Designing a minibinder against a four helix bundle protein from Leptospira santarosai

Target sequence: MAAFRNIDDFDVFKRAYGLSLKIHKLSLEFPKFEQSDLGNQLRRSSKSVCSNFAEGFAKQSFSAKEFRKYLIIGLGSSDESILWLRYCKDLGYLSE

Starting binder: FKRSLDRFDKLLKRLAEFYRKKKRKHDDDDDDNDEDVKELEYDDKLVAAILEIVEGMSDDASPEEFKKAAKDFLDFLAKRIEYVLDR

Backbone model:
Amino acid sequence: MAAFRNIDDFDVFKRAYGLSLKIHKLSLEFPKFEQSDLGNQLRRSSKSVCSNFAEGFAKQSFSAKEFRKYLIIGLGSSDESILWLRYCKDLGYLSE
Amino acid sequence: FKRSLDRFDKLLKRLAEFYRKKKRKHDDDDDDNDEDVKELEYDDKLVAAILEIVEGMSDDASPEEFKKAAKDFLDFLAKRIEYVLDR
Repeated sequence: MAAFRNIDDFDVFKRAYGLSLKIHKLSLEFPKFEQSDLGNQLRRSSKSVCSNFAEGFAKQSFSAKEFRKYLIIGLGSSDESILWLRYCKDLGYLSE
Repeated sequence: FKRSLDRFDKLLKRLAEFYRKKKRKHDDDDDDNDEDVKELEYDDKLVAAILEIVEGMSDDASPEEFKKAAKDFLDFLAKRIEYVLDR
């Protein structure tokens, strides 16, 4: 698929995308009430890492400043995901 | 650092304070808390590397330099998440 103009040529992007899928699948095992709460938040933030990178990558031909902006947002989404993962571990939703 | 990095730095300080609070409650014990200390040091190095990559990006960069920077950025972000998932 060439929709992202060589973004799929980034093996690391495939790895990040795979992580978001793993997190999604793990979250489906959370208690049902968390599916609209902590599960939803974790799924959204972990996928935002990839979506912000793709958004910035699509704009790279216009400005490095714009690309950096989306990368910083993606970094923030990774921080949010780590926070939610810590909650999930502390609440016993994740094995180990 | 750039203006965007300053806003992000505030977020990182709040997250670091959260982990420091947990570390303080466990008391410093070299053997029992080595993994918690290693996690903080590992993530700090990844974030520092990510911020350095972002600061180094410019419109003057070649397509190859830009592509490498983007690859390194994603690699380090993925490592942050993987480390937390794998412990």

All structures and binding effects here were computed rather than measured, and they may be mistaken.

Variant 1. We begin with A70E, in the binder's third helix. In the starting design, our incumbent, Ala70 sat among the target's Phe10, Phe53 and Phe67. Adding A70E to the binder was expected to make binding weaker. The model could no longer place the binder reliably, so there were no new contacts to inspect. Glutamate is larger than alanine and needs water or polar partners for its charge, and it was probably a poor fit among aromatic rings.

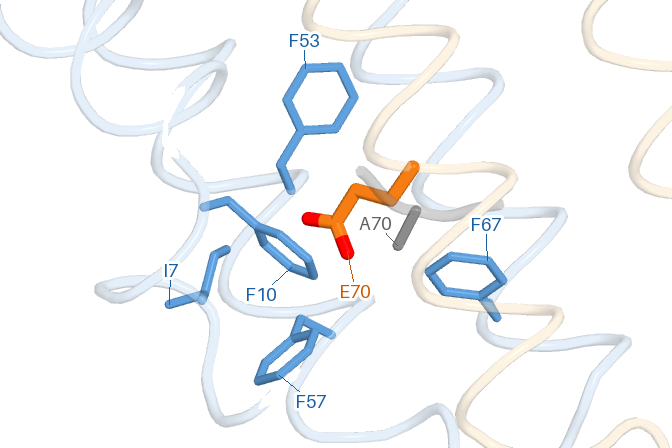
The A70E site, with the old side chain in gray, the new one in orange and target residues, including Phe10, Phe53 and Phe67, in blue. In every panel, a dashed line is a polar contact in that particular model; the text goes by what most predictions agree on, which may be fewer bonds.

Variant 2. Next came R80E, further along the same helix. The binder's Arg80 made a hydrogen bond to the target's Ser78, formed a salt bridge with its Asp79 and lay against its Ile82. According to the structural model, R80E decreased binding to the target. The variant's position was uncertain, but the chemistry suggests an explanation: glutamate could not replace those polar bonds, and it brought a negative charge toward an aspartate.

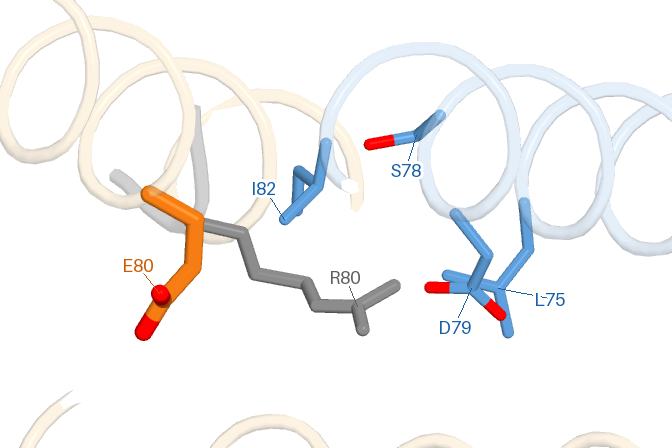
R80E beside the target's Ser78, Asp79 and Ile82.

Variant 3. R80A cut the same arginine, the partner of the target's Ser78, Asp79 and Ile82, back to a methyl group. Against the incumbent, the computed outcome was negative for binding. Again no dependable arrangement emerged. Alanine carries no charge, so repulsion could not be the whole story at this position. More likely, the arginine's own interactions were helping to hold the binder in place.

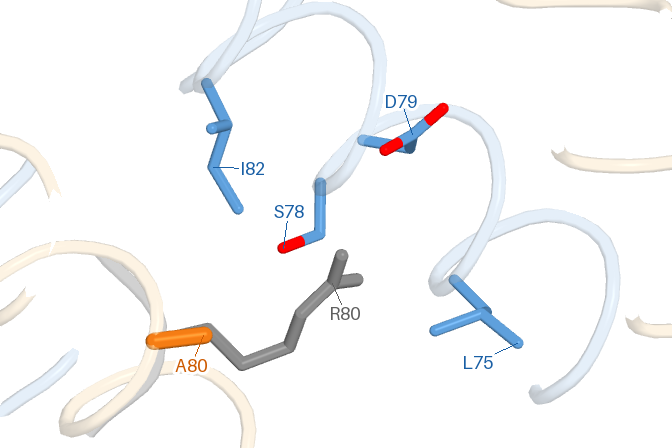
R80A with the target's Leu75, Ser78, Asp79 and Ile82.

Variant 4. Here we had two mutations, R80K and L85Y. The binder's Arg80 had the contacts we just saw, while its Leu85, near the end of the third helix, nestled against the target's Ile23 and the target's own Leu85. Adding the pair was predicted to make binding far weaker, and the geometry of the complex became unreliable. Lysine keeps the charge but lacks arginine's broad hydrogen-bonding head, and tyrosine may have been too bulky for a leucine's place. We cannot divide the loss between them.

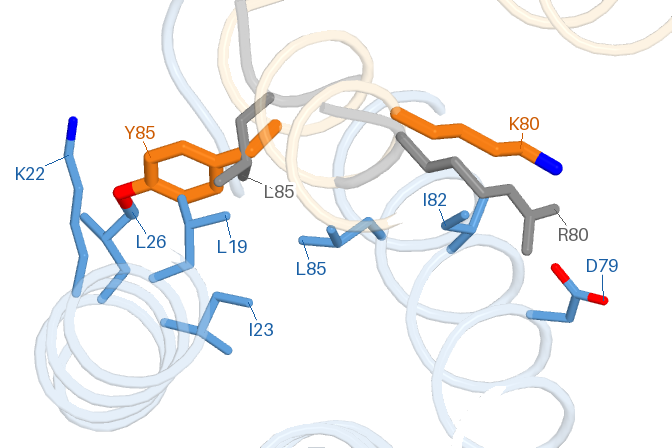
R80K and L85Y, with target residues including Ile23, Asp79, Ile82 and Leu85.

Variant 5. D75Q removed a charge from the third helix, where the binder's Asp75 rested on the target's Val12 and paired with its Arg15. According to the structural model, D75Q left binding essentially unaffected, and the incumbent stayed. Gln75 only grazed Val12, and the salt bridge was gone. That bridge apparently contributed little, perhaps because water competed for both charges, or because the binder's Glu82 offered Arg15 another partner.

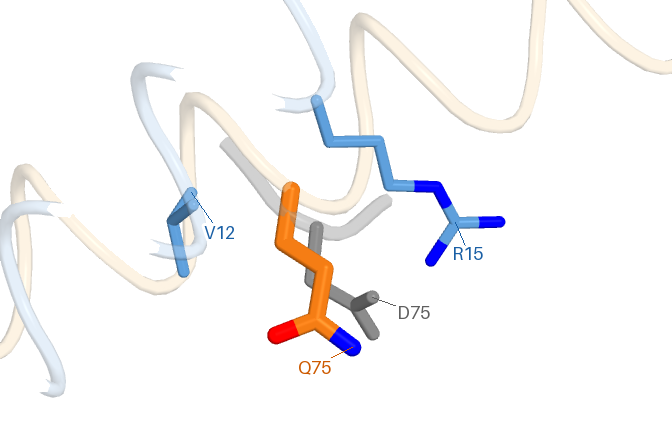
D75Q next to the target's Val12 and Arg15.

Variant 6. E55D shortened an acidic side chain in the binder's second helix, where Glu55 just brushed the target's Arg68. Compared with the incumbent, the computed outcome was flat for binding, so the mutation was not kept. Asp55 did form a salt bridge with Arg68. Notice the symmetry with the previous variant: one bridge lost, another gained, and neither moved the prediction appreciably. Charge pairs near solvent often only just repay the cost of shedding their water.

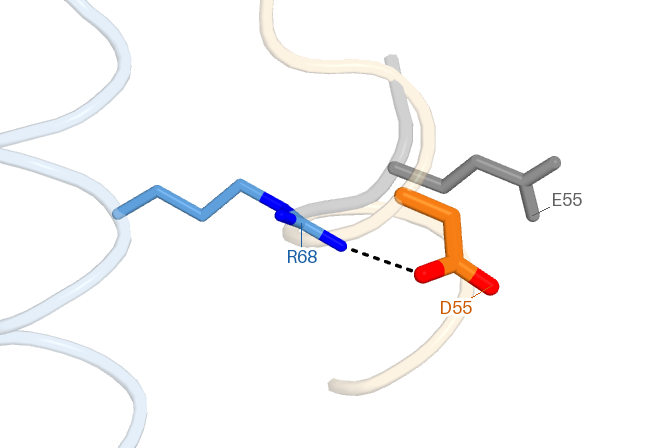
E55D and the target's Arg68.

Variant 7. L85A trimmed the binder's Leu85, which lay against the target's Ile23 and Leu85. Adding L85A was expected to make binding weaker. The model found no trustworthy placement for this variant. Alanine probably left that hydrophobic patch poorly covered. Since the earlier pair containing tyrosine also lost ground, a medium-sized aliphatic side chain may suit the site, although only alanine was tested alone.

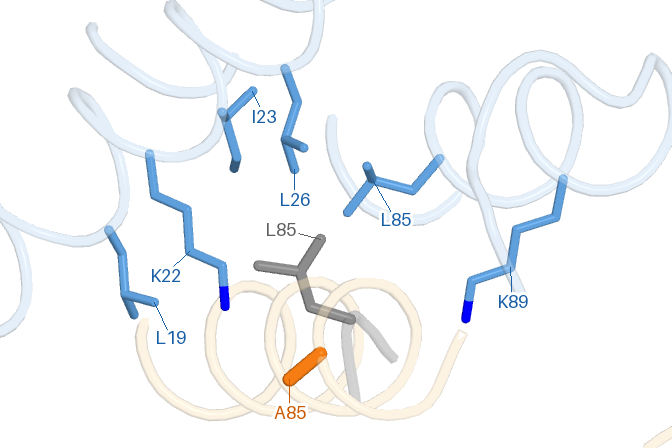
L85A, with the variant overlaid on the earlier design's pose, near the target's Leu19, Ile23 and Leu85.

Variant 8. F66V took us to the start of the third helix, where the binder's Phe66 touched the target's Gln60, Ala64 and Phe67. According to the structural model, F66V greatly increased binding to the target, and this variant became the incumbent. Val66 kept Gln60 and Phe67 but no longer reached Ala64. Elsewhere, the binder's Val54 met the target's Leu71, its Phe73 met the target's Phe53, and its Asp9 formed a salt bridge with the target's Arg68, while its Asp75 slipped off the target's Val12. My reading is that the large ring had been propping the helices apart, and valine let them settle. A smaller side chain can improve the fit of its neighbors.

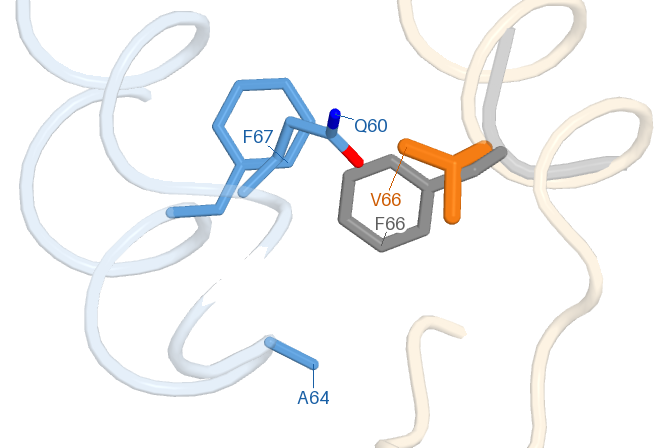
F66V among the target's Gln60, Ala64 and Phe67.

Variant 9. With Val66 in place, I50F and A78Q enlarged a residue in each of two helices. The binder's Ile50, in the second, leaned on the target's Leu75, and its Ala78, in the third, lay against the target's Arg15. Relative to the incumbent, the computed outcome was strongly negative for binding. The two chains no longer docked in a convincing way. Crowding at either site is plausible, but neither mutation was tried separately.

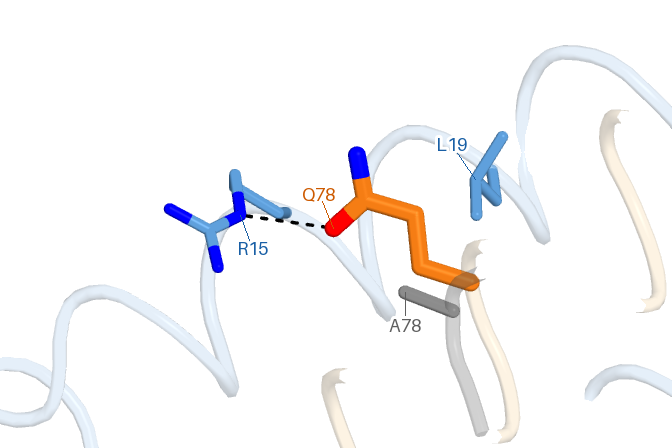
A78Q beside the target's Arg15 and Leu19.

Variant 10. R3E reversed a charge in the binder's first helix, where Arg3 had no persistent contact with the target. Adding R3E was predicted to make binding weaker. Glu3 had no lasting partner either, yet contacts shifted elsewhere. The binder's Asp59 gained hydrogen bonds to the target's Ser63 and Lys65 backbone, and its Leu77 reached the target's Ser78. Meanwhile the binder's Val54, Met57 and Val66 lost interactions with the target's Leu71, Arg68 and Gln60, respectively. The contacts do not explain how this remote mutation had its effect.

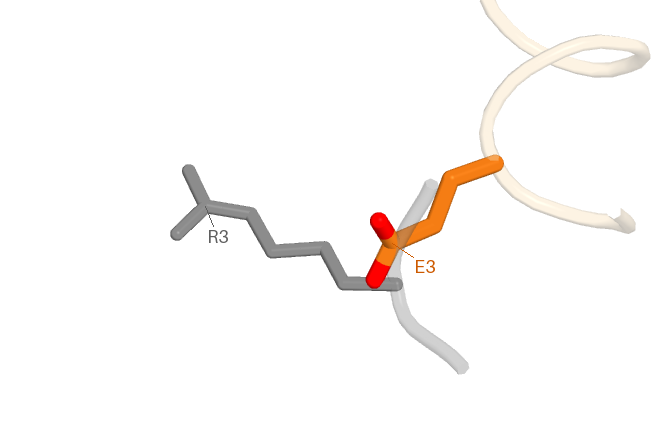
R3E, with the old binder overlaid on the new pose and no target residue near enough to draw.

Variant 11. Now consider L51I together with A70I. The binder's Leu51, in the second helix, touched the target's Leu75, and its Ala70 was by now surrounded by the target's Phe10, Phe53, Phe57 and Phe67. According to the structural model, the pair sharply decreased binding to the target, leaving no credible docked structure. Isoleucine at position 70 was hydrophobic but larger than alanine, as glutamate had been, so limited room would fit both results. That remains tentative, since moving the branch point at position 51 could also have disturbed packing.

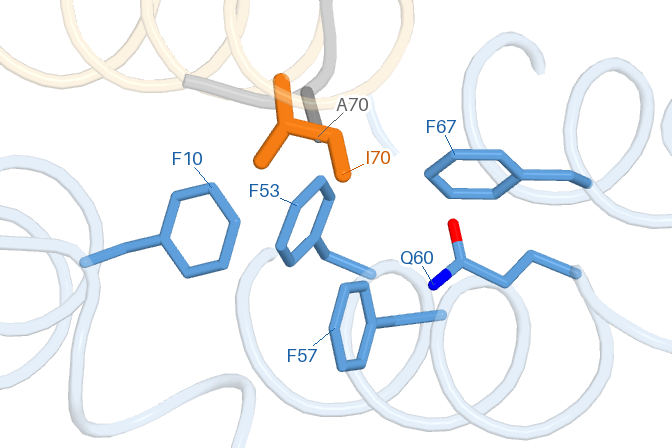
A70I with the target's Phe10, Phe53, Phe57 and Phe67.

Variant 12. This one combined Y19L with R80A. The binder's Tyr19, in the first helix, had hydrogen-bonded to the target's Arg86 in the starting design but had no consistent target contact in the incumbent. Its Arg80 still engaged the target's Ser78, Asp79 and Ile82. Set against the incumbent, the computed outcome was heavily negative for binding, and the binder's placement was unresolved. Losing the arginine probably contributed, as R80A alone had been unfavorable. That test used a different background, though, so we cannot assign the steeper drop to Y19L.

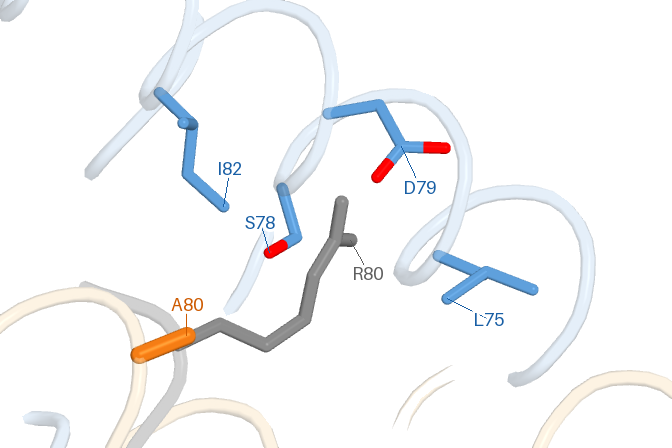
R80A near the target's Ser78, Asp79 and Ile82.

Variant 13. V47R and R87Q put an arginine into the second helix and took one from the binder's tail. The binder's Val47 had no regular contact with the target, and its Arg87 only skimmed the target's Lys89. Adding the two mutations was expected to make binding tighter, and both joined the incumbent. Arg47 lay along the target's Leu75 and Asp79 and formed a salt bridge with the latter, while Gln87 lightly touched the target's Lys89 and Glu96. The binder's Asp59 replaced its Asp9 in pairing with the target's Arg68, its Leu77 gained the target's Val49 and Ser78, and its Phe8 left the target's Lys69 and Ile72. A second arginine at Asp79 is an attractive explanation, but removing a positive charge near Lys89 may also have helped, and no variant separated the two.

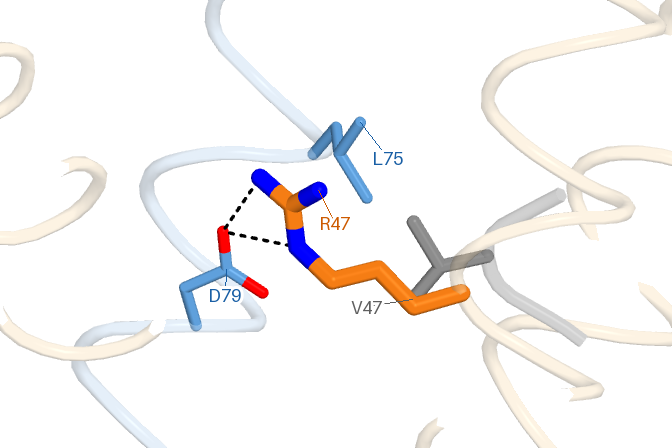
V47R alongside the target's Leu75 and Asp79.

Variant 14. L77F introduced a ring midway along the third helix, where the binder's Leu77 now touched the target's Val49 and Ser78. According to the structural model, L77F increased binding to the target, and it was carried into the incumbent. Phe77 kept both contacts and also reached the target's Ala16. Nearby, the binder's Phe73 gained the target's Val49 and Leu75, and its Ile81 gained the target's Ile23. The small target side chains here probably left a hollow that phenylalanine filled better than leucine.

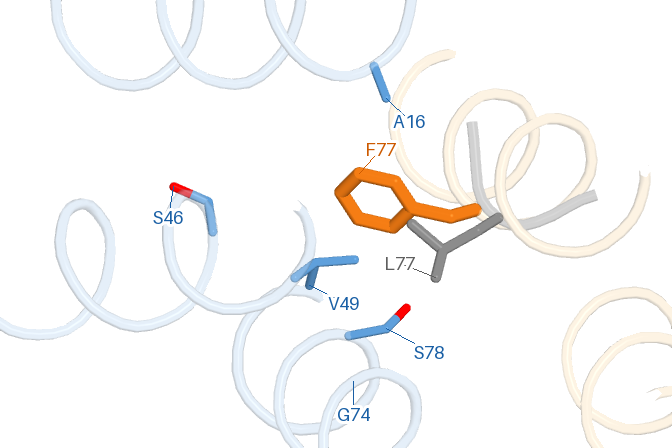
L77F among the target's Ala16, Ser46, Val49, Gly74 and Ser78.

Variant 15. K71E reversed a charge on the third helix, where the binder's Lys71 made only glancing contact with the target's Val12. Compared with the incumbent, the computed outcome was negative for binding. Glu71 rested against the target's Phe10 and Val12. Other contacts were traded: the binder's Met57 gained the target's Leu71, for example, while its Phe1 lost the target's Ile72 and Ile73, and its Phe8 lost the target's Asp79. The target's Asp8 and Asp9 lay nearby, so repulsion may have outweighed the extra packing.

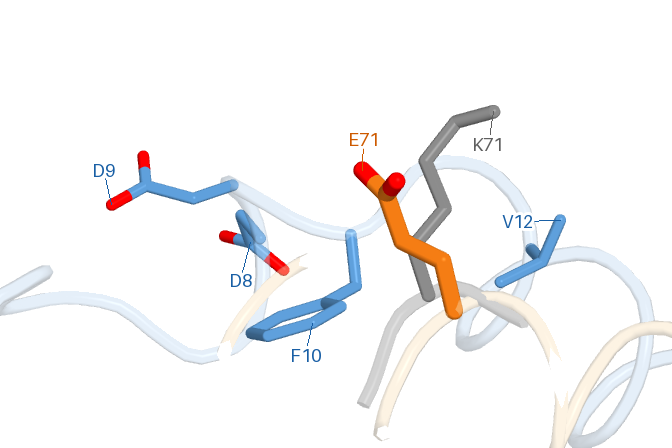
K71E with the target's Asp8, Asp9, Phe10 and Val12.

Variant 16. L74V shortened the binder's Leu74, which reached from the third helix to the target's Val12, Phe13 and Phe53. Adding L74V was predicted to make binding much weaker. Val74 kept Phe53 but exchanged Val12 and Phe13 for the target's Arg15 and Ala16. Among other shifts, the binder's Val66 lost the target's Gln60, and a salt bridge from its Glu39 to the target's Lys89 disappeared as one from its Asp43 to the target's Arg86 appeared. Valine was probably too short for this pocket, and it is also less comfortable in a helix. So a change to valine, favorable at position 66, was costly here.

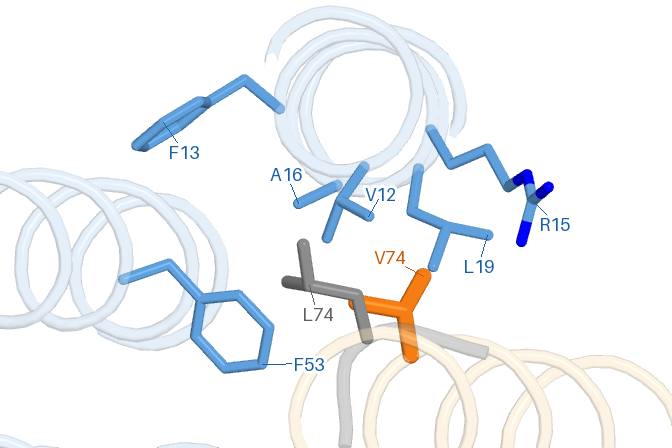
L74V with the target's Val12, Phe13, Arg15, Ala16 and Phe53.

The best design overall was variant 14, carrying V47R, F66V, L77F and R87Q. It had a confidently modelled interface and was predicted to bind far better than the starting design.

Final binder: FKRSLDRFDKLLKRLAEFYRKKKRKHDDDDDDNDEDVKELEYDDKLRAAILEIVEGMSDDASPEEVKKAAKDFLDFFAKRIEYVLDQ

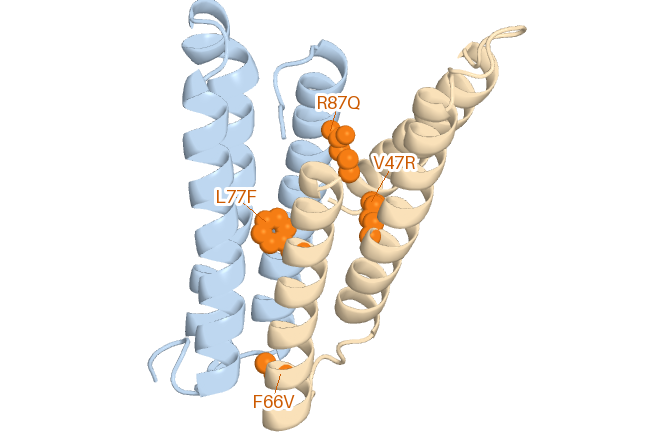
The whole final complex, with the target in pale blue, the binder in pale orange and the side chains that differ from the start as orange spheres.

So what did this target want? The predictions favored a hydrophobic face on the binder's third helix, with each side chain sized to its site. That meant a compact valine at 66 against the target's Phe67, alanine at 70 among the target's phenylalanines, leucine at 74 reaching its Val12, Phe13 and Phe53, phenylalanine at 77 over its Ala16 and Val49, and leucine rather than alanine at 85. The binder's Phe73 and Ile81 completed that face, while its Ile50, Leu51 and Val54 covered the target's Leu71, Ile72 and Leu75, though none of these was tested alone.

Among polar residues, the predictions favored arginine at binder position 80, facing the target's Ser78 and Asp79, and the combination of Arg47 with Gln87. Salt bridges from binder positions 55 and 75 made little computed difference. The changes to avoid, on these predictions, were glutamate at binder positions 3, 70, 71 or 80, shorter side chains at 74, 80 or 85, and, less certainly, added bulk at 50, 70, 78 or 85.